The target is a VOC domain-containing protein from Pseudomonadota.

Target sequence: MKIDYIEFSSPELAATKDFFAQAFGWTFNDYGPEYQELADAGVSGGIASGPLAPPLVILKTDDLEAALEKIRAAGAEITKTIFDFPGGRRFEFREPGGTEMAVWSER

Starting nanobody, numbered sequentially along the chain: QVQLAESGGGLVQPGGSLRLSCSASGGDKNFRYSGWYRQAPGKQRELVASIFLMYEFLTNYADSVKGRFTISRDNVEKRVYLEMNNLKPEDTAVYYCNARRGKSQYWGQGTQVTVSS

Computed backbone of the complex, before any changes:
Amino acid sequence: MKIDYIEFSSPELAATKDFFAQAFGWTFNDYGPEYQELADAGVSGGIASGPLAPPLVILKTDDLEAALEKIRAAGAEITKTIFDFPGGRRFEFREPGGTEMAVWSER
Amino acid sequence: QVQLAESGGGLVQPGGSLRLSCSASGGDKNFRYSGWYRQAPGKQRELVASIFLMYEFLTNYADSVKGRFTISRDNVEKRVYLEMNNLKPEDTAVYYCNARRGKSQYWGQGTQVTVSS
Repeated sequence: MKIDYIEFSSPELAATKDFFAQAFGWTFNDYGPEYQELADAGVSGGIASGPLAPPLVILKTDDLEAALEKIRAAGAEITKTIFDFPGGRRFEFREPGGTEMAVWSER
Repeated sequence: QVQLAESGGGLVQPGGSLRLSCSASGGDKNFRYSGWYRQAPGKQRELVASIFLMYEFLTNYADSVKGRFTISRDNVEKRVYLEMNNLKPEDTAVYYCNARRGKSQYWGQGTQVTVSS
């Protein structure tokens, strides 16, 4: 299970996008005022319009239920149970050290 | 190499319905975006509908199709659909499937939709 996607949450999405473009030369696919996808940043990711939060690291698996049980058994708290989204399914967790992350699958 | 294939086009009377389907084969099919475009004779290719796959329901529709067309995706079969209702002669075009991941972009060969009495 490896890092697949990084999602930023910014209360000032346009300013965040402009800074990343100016400082790092990143390019974006525009999905309106609520979301920008990173098109050329070295990793797949996006910027969501939303409250300030640490970047969300999203892992990918082929078996979401097996991943959830493995992560829970390792001592994590499941902070959001499995839910659907257009590309598949996802859950969120907090590891014992306090880092919040997500895992997704296409199925 | 990723290959996209459209199906479900055809001839239909005004007011009719069609369902277009797009499938992917080969390569890495982990797309972040899917879209339907169309091109009528003598016109530029235009966006019809699109869906972003990594976030909540971010869909976009051309004004001319809002309320009549619906884009959706089956994540199990990795198919993208365009439900077309209340079809009009102006919807006559070749319809193309598009998929993207970052800078990578893929197109299908197109499927003809003809709306005529």

All structures and outcomes here are computed predictions of the binding interface, and none is measured.

The first round tries N30T+K103S, which is predicted to be about neutral for binding. In CDR1, Asn30 only grazes the target, whereas Thr30 hydrogen-bonds to the target's Lys60 and Glu106 and rests against Trp104. In CDR3, Ser103 keeps the backbone hydrogen bond to target Ala39 but loses lysine's salt bridge to Asp40. Gain and loss may cancel, and the starting design remains the template, the best design so far.

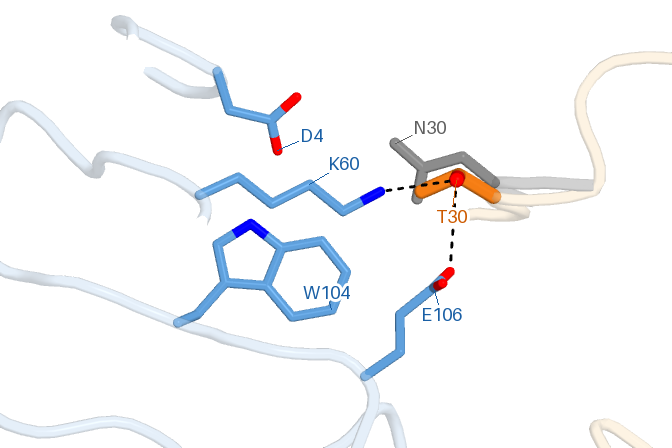
N30T is shown with Asp4, Lys60, Trp104 and Glu106, with the old side chain gray, the new one orange and target residues blue. Here and below, any dashes link polar atoms that lie close in one sampled model; the description keeps to bonds found in a majority of the models.

The predicted effect of Y55E+K103S is negative. In CDR2, Tyr55 lies against the target's Glu7, Tyr35 and Ala48. The variant cannot be placed reliably, so its contacts are unknown, but putting a carboxylate beside Glu7 would plausibly cause repulsion, on top of removing the charge that pairs with Asp40.

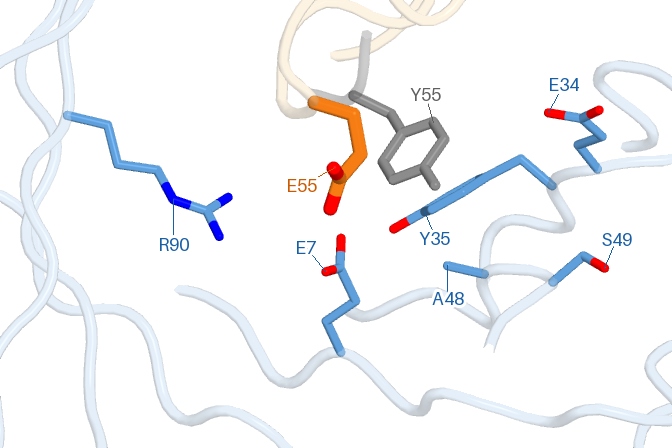
Y55E is shown with target Glu7, Tyr35 and Ala48.

Against the template, N30S+R101F computes as positive for binding. Ser30 hydrogen-bonds to target Lys60 and Glu106 and meets Trp104, as threonine did, this time with Lys103 intact. In CDR3, Arg101 only brushes the target's Asp4 and Ser44, and Phe101 makes no lasting contact. The serine is the likelier contributor, though it is not tested alone. Both changes enter the template.

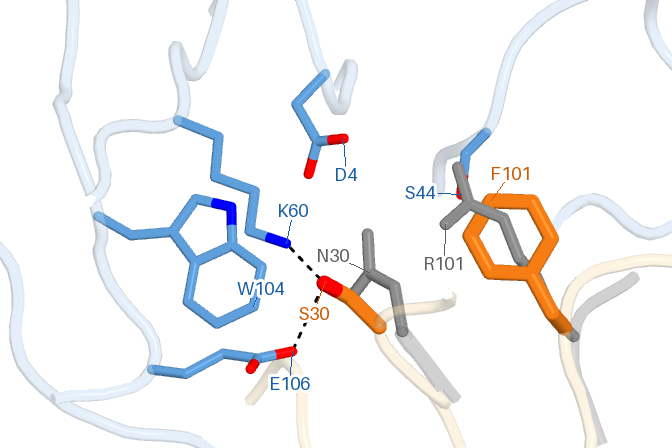
N30S+R101F is shown with target Asp4, Ser44, Lys60, Trp104 and Glu106.

The binder bearing Y33V+L53F is predicted to fall far below the template. Tyr33 in CDR1 normally leans on the target's Tyr31, while Leu53 in CDR2 touches Pro86 and forms a backbone hydrogen bond with Gly87. No dependable pose emerges. Valine may be too short, or phenylalanine too bulky beside that loop.

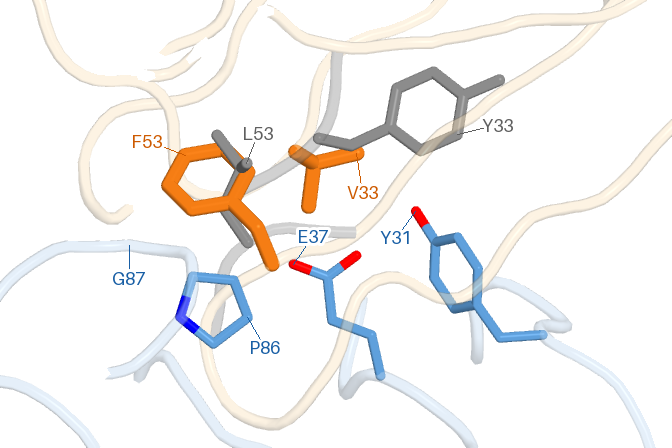
Y33V+L53F is shown with target Tyr31, Pro86 and Gly87.

S30N+F52L seems to hurt predicted binding. Returning to Asn30 forfeits the hydrogen bonds to target Lys60 and Glu106. In CDR2, Leu52 still reaches the target's Tyr31 and Tyr35, but misses Glu37. The whole binder shifts, and its Arg32 leaves Asp4 and Tyr5 for Tyr31 and a salt bridge with Glu37, apparently a poor exchange.

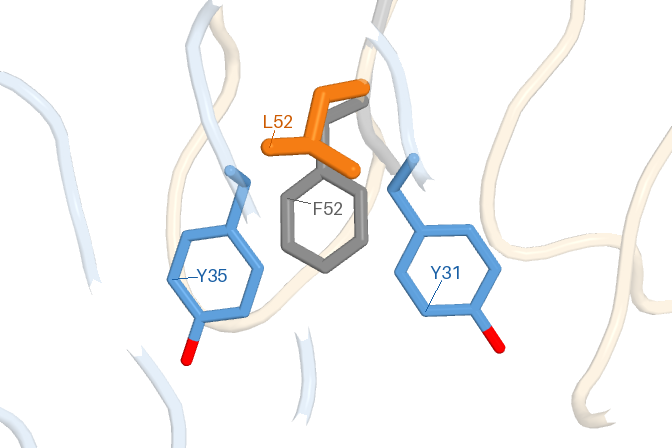
F52L is shown with target Tyr31 and Tyr35, the old binder laid onto the new pose.

The computed effect of E56G+L58F is strongly negative. Both sit in CDR2, where Glu56 skims target Pro86 and Leu58 contacts Tyr35. The variant has no reliable placement. Glycine could loosen the loop and phenylalanine could crowd Tyr35, but neither explanation can be checked here.

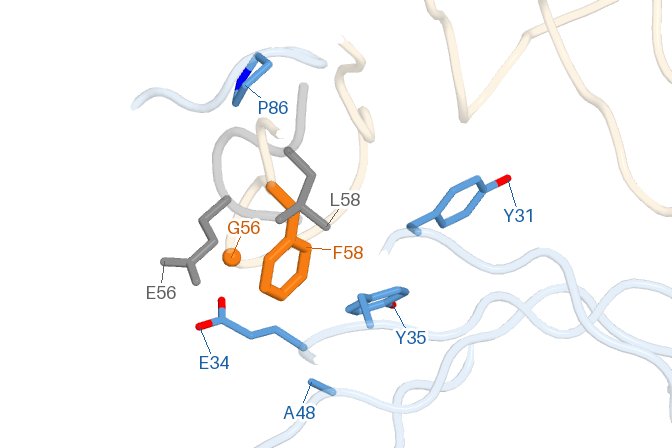
E56G+L58F is shown with target Tyr31, Tyr35 and Pro86.

Compared with the template, R32S+K103R comes out far worse in the prediction, again with no trustworthy pose. Arg32 in CDR1 forms a salt bridge and a hydrogen bond with target Asp4, hydrogen-bonds to Ser44, and lies along Tyr5 and Glu37. Serine has neither that reach nor that charge. Arg103 retains a positive charge for Asp40, so position 32 is the stronger suspect.

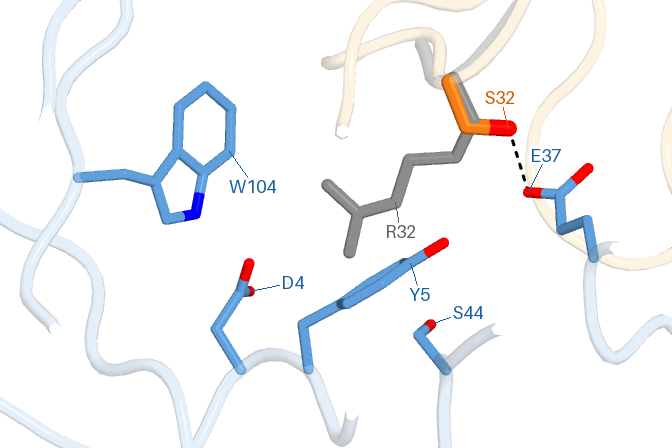
R32S is shown with target Asp4, Tyr5, Glu37 and Ser44.

The binder with R32H+M54F+G102E is expected to underperform the template. His32 touches target Tyr5 and hydrogen-bonds to Glu37, but loses Asp4 and Ser44. In CDR2, Phe54 keeps methionine's contacts with Tyr5 and Trp104 and adds Ile58. In CDR3, Glu102 loses glycine's backbone hydrogen bond to Asn29. The extra hydrophobic contact apparently cannot repay these polar losses.

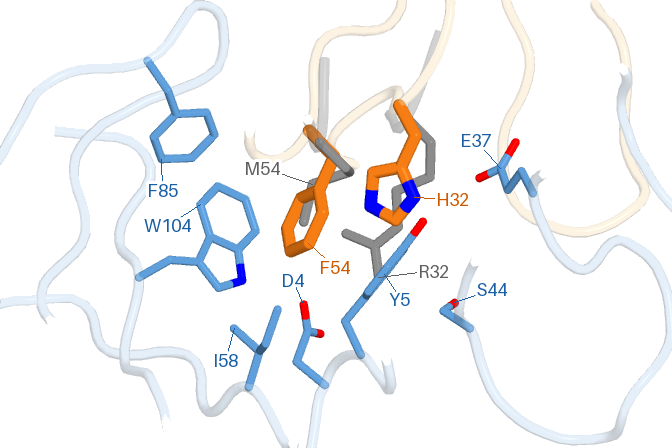
R32H+M54F is shown with target Asp4, Tyr5, Glu37, Ser44, Ile58 and Trp104.

F52V+Y55R seems to help predicted binding. Arg55 stays against the target's Glu7 and Tyr35 and adds a salt bridge to Glu7, plausibly the main gain, since the smaller Val52 holds Tyr31 and Tyr35 but loses Glu37. Elsewhere, binder Glu56 now pairs with Lys80 and touches Phe83, and framework Arg73 replaces Asn75 in bonding to the Pro86 backbone. Binder Lys78 loses its salt bridge to Glu106. This design becomes the template.

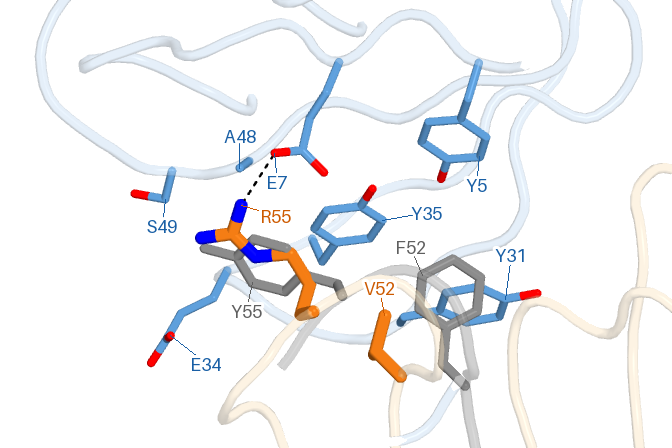
F52V+Y55R is shown with target Glu7, Tyr31, Tyr35 and Ala48.

The modelled effect of S30T+Y33W+G102F is sharply negative, and the pose is too uncertain to read. In the template, Ser30 bonds to target Lys60 and Glu106, Tyr33 meets Tyr31, and the Gly102 backbone bonds to Asn29 and Glu37. Threonine made those position 30 bonds in the first round, so crowding by the large new rings seems more likely.

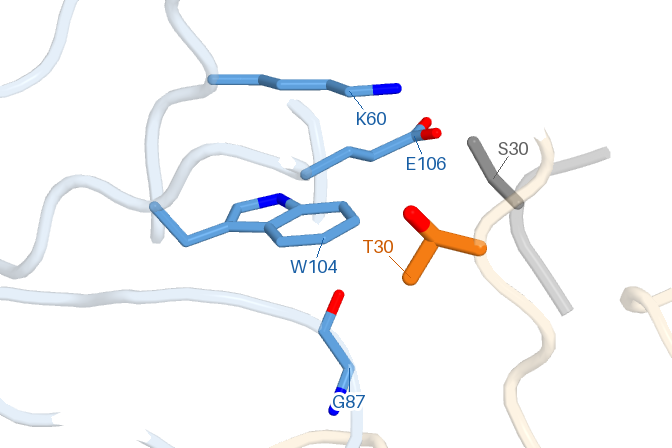
S30T is shown with target Lys60, Trp104 and Glu106, the variant laid onto the earlier design's pose.

Set against the template, R32K+L53G computes as a large loss. Lys32 keeps the charge but turns to target Tyr31 and Glu37, abandoning Asp4, Tyr5 and Ser44. Gly53 loses the backbone hydrogen bond to Gly87. The binder shifts, and although it makes new contacts, its Ser30 lets go of Lys60 and Glu106. A backbone bond can depend on the side chain, perhaps here because glycine makes the loop more flexible.

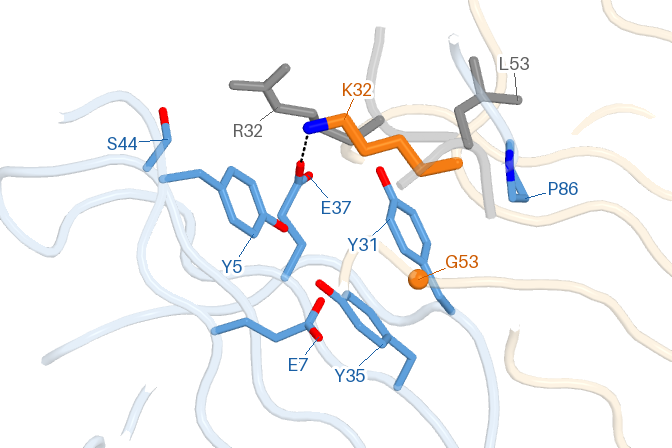
R32K+L53G is shown with target Tyr5, Tyr31, Glu37, Ser44 and Pro86.

The binder carrying Y33F+E56N is predicted to do much worse than the template. Phe33 preserves the contact with target Tyr31, but neutral Asn56 loses the salt bridge to Lys80 and only skims the loop around Phe83. Binder Arg32, Arg73 and Gly102 also lose hydrogen bonds. The missing charge is the visible suspect, though the tyrosine hydroxyl may matter too.

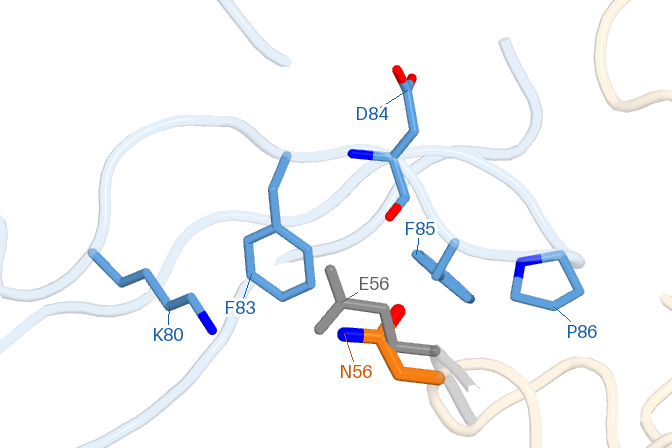
E56N is shown with target Lys80, Phe83 and Pro86.

S30N+R32T appears to weaken predicted binding. Asn30 keeps target Glu106 but loses Lys60. Thr32 hydrogen-bonds to Glu37 and gives up Asp4, Tyr5 and Ser44, as might be expected of a short, uncharged side chain. Framework Lys78 regains its salt bridge with Glu106, which is evidently not enough.

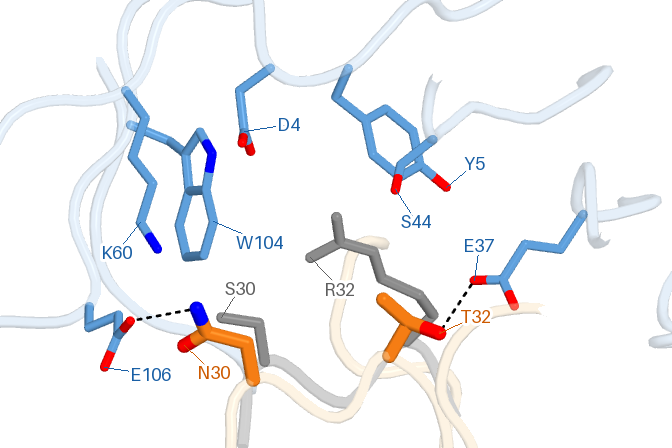
S30N+R32T is shown with target Asp4, Glu37, Ser44, Lys60 and Glu106.

The predicted effect of R55K+G102S+K103R is strongly negative, although the charges are conserved. Lys55 still pairs with target Glu7, and Arg103 with Asp40. However, lysine lacks arginine's flat guanidinium group and loses Tyr35, while Ser102 loses the backbone hydrogen bonds to Asn29 and Glu37. Keeping these salt bridges does not preserve the surrounding fit.

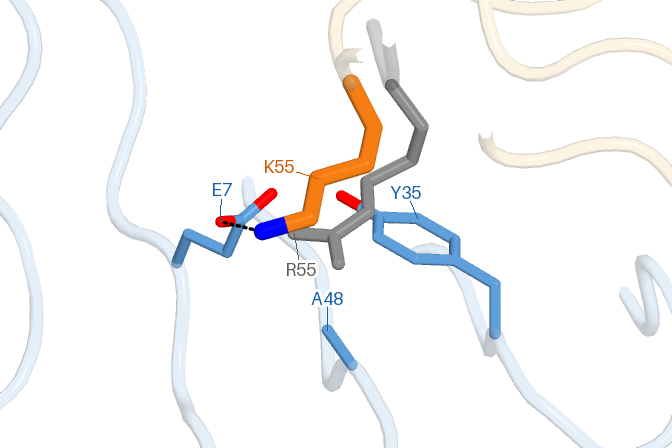
R55K is shown with target Glu7, Tyr35 and Ala48.

Relative to the template, L53K+R55H computes as negative. Lys53 trades the backbone bond with target Gly87 for a hydrogen bond to the Asp84 backbone and contact with Phe85 and Pro86. His55, shorter and mostly neutral, leaves Glu7 and Tyr35 for Phe83. The binder moves, breaking Ser30's hydrogen bonds and Arg32's salt bridge to Asp4, so the cost seems to spread from CDR2 into CDR1.

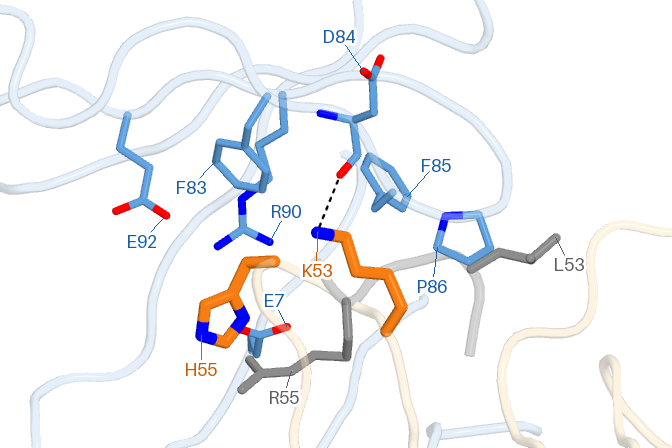
L53K+R55H is shown with target Glu7, Phe83, Asp84, Phe85 and Pro86.

The binder bearing K29R+M54F+R55N is predicted to trail the template by a wide margin. Position 29 in CDR1 hardly engages the target with either side chain. Phe54 keeps target Tyr5 but exchanges Trp104 for Phe85. Asn55 hydrogen-bonds to Glu7 and Arg90, probably a weak substitute for the salt bridge and the Tyr35 contact.

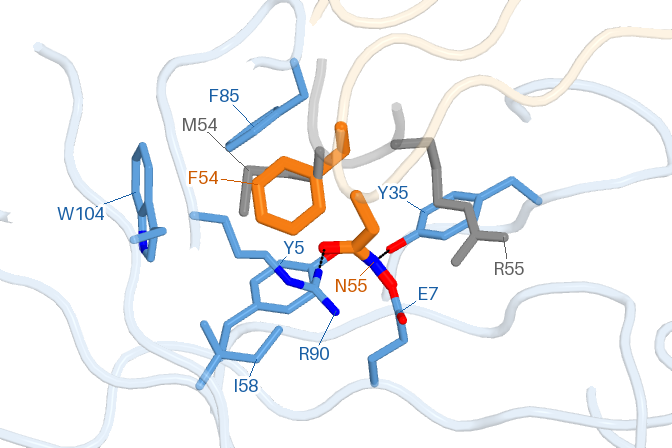
M54F+R55N is shown with target Tyr5, Glu7, Tyr35, Phe85, Arg90 and Trp104.

S30T+V52A looks very damaging to predicted binding. Thr30 holds target Glu106 but, in this setting, misses Lys60. Ala52 touches Tyr31 and bonds to it through the backbone, yet no longer reaches Tyr35, and binder Arg32 comes away from Tyr5 and Glu37. Alanine may simply be too small to span both tyrosines.

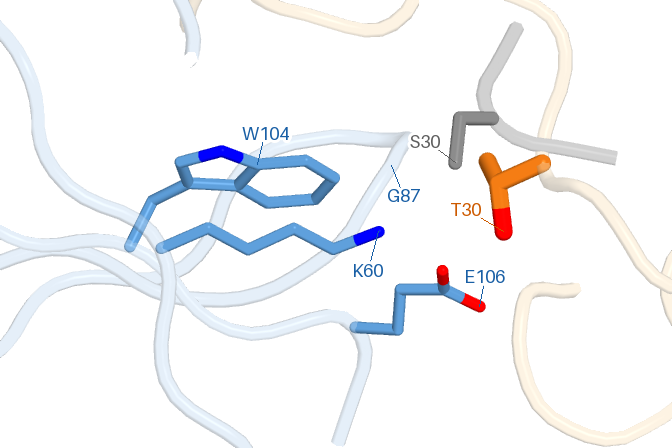
S30T is shown with target Lys60, Trp104 and Glu106.

The computed effect of I51M+F101Y is negative. Met51 in CDR2 touches target Pro86 just as isoleucine does, and position 101 stays peripheral. Binder Ser30, Arg32 and Gly102 lose hydrogen bonds to Lys60, Ser44 and Glu37, respectively. The local contacts do not explain why.

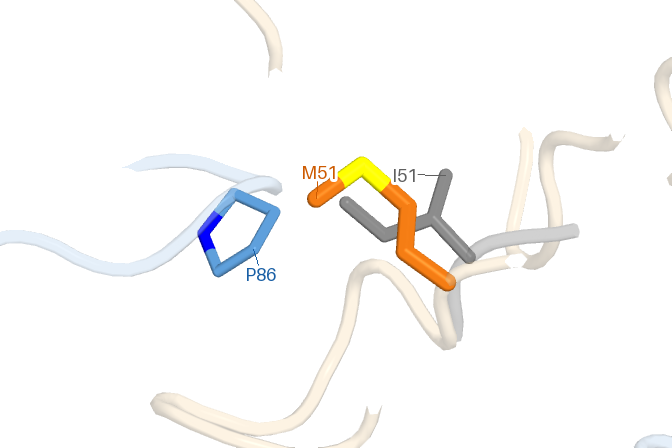
I51M is shown with target Pro86.

Against the template, F31Q+V52F+Q105E computes as positive. Neither position 31 in CDR1 nor position 105 in CDR3 makes steady contact, before or after. The restored Phe52 covers target Glu37 as well as Tyr31 and Tyr35. Binder Leu53 and Leu58 gain contacts with Gly87 and Tyr31, and Arg100 hydrogen-bonds to Tyr31, while Gly102 loses its bond to Asn29. Fuller packing by Phe52 is a plausible cause, though indirect effects of the other changes remain possible. All three are kept.

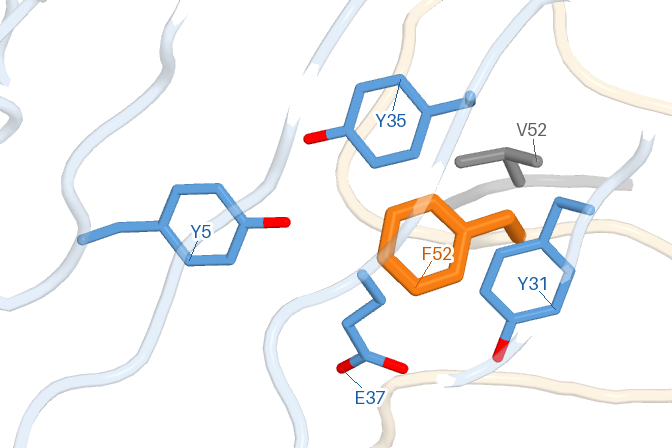
V52F is shown with target Tyr31, Tyr35 and Glu37.

This design is the best of the run, with a confidently modelled interface and far better predicted binding than the start. It differs from the start by N30S+F31Q+Y55R+R101F+Q105E.

Final nanobody: QVQLAESGGGLVQPGGSLRLSCSASGGDKSQRYSGWYRQAPGKQRELVASIFLMREFLTNYADSVKGRFTISRDNVEKRVYLEMNNLKPEDTAVYYCNARFGKSEYWGQGTQVTVSS

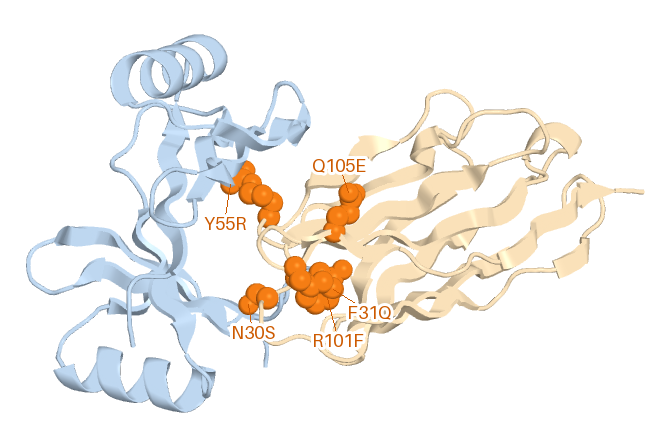
The final complex is shown with the target pale blue, the binder pale orange and side chains that differ from the start as orange spheres.

On this target, the predictions favor hydrophobic cover for the exposed aromatic residues, combined with long, positive side chains near the acidic ones. Binder Tyr33, Phe52 and Leu58 gather on the target's Tyr31, with the latter two also covering Tyr35, and Met54 meets Tyr5 and Trp104. Position 52 accommodates valine, but the best design has phenylalanine. Arginine is preferred at 55, where it pairs with Glu7 while touching Tyr35, and Arg100 pairs with Glu37. A small hydroxyl side chain at 30, preferably serine, bridges Lys60 and Glu106. Ile51, Leu53 and framework Arg73 and Asn75 hold the target loop around Pro86 and Gly87, often through its backbone.

The predictions also favor keeping Arg32, Glu56 and Gly102. Every variant replacing one of them fares worse, although in the final model Arg32 retains only its hydrogen bond to Ser44, Glu56 only its contact with Phe83, and Gly102 no steady contact. They disfavor an acid near Glu7, alanine at 52, glycine or larger side chains at 53, and the assumption that lysine can stand in for arginine. Since every round combines changes, each of these preferences is an inference from the overall pattern.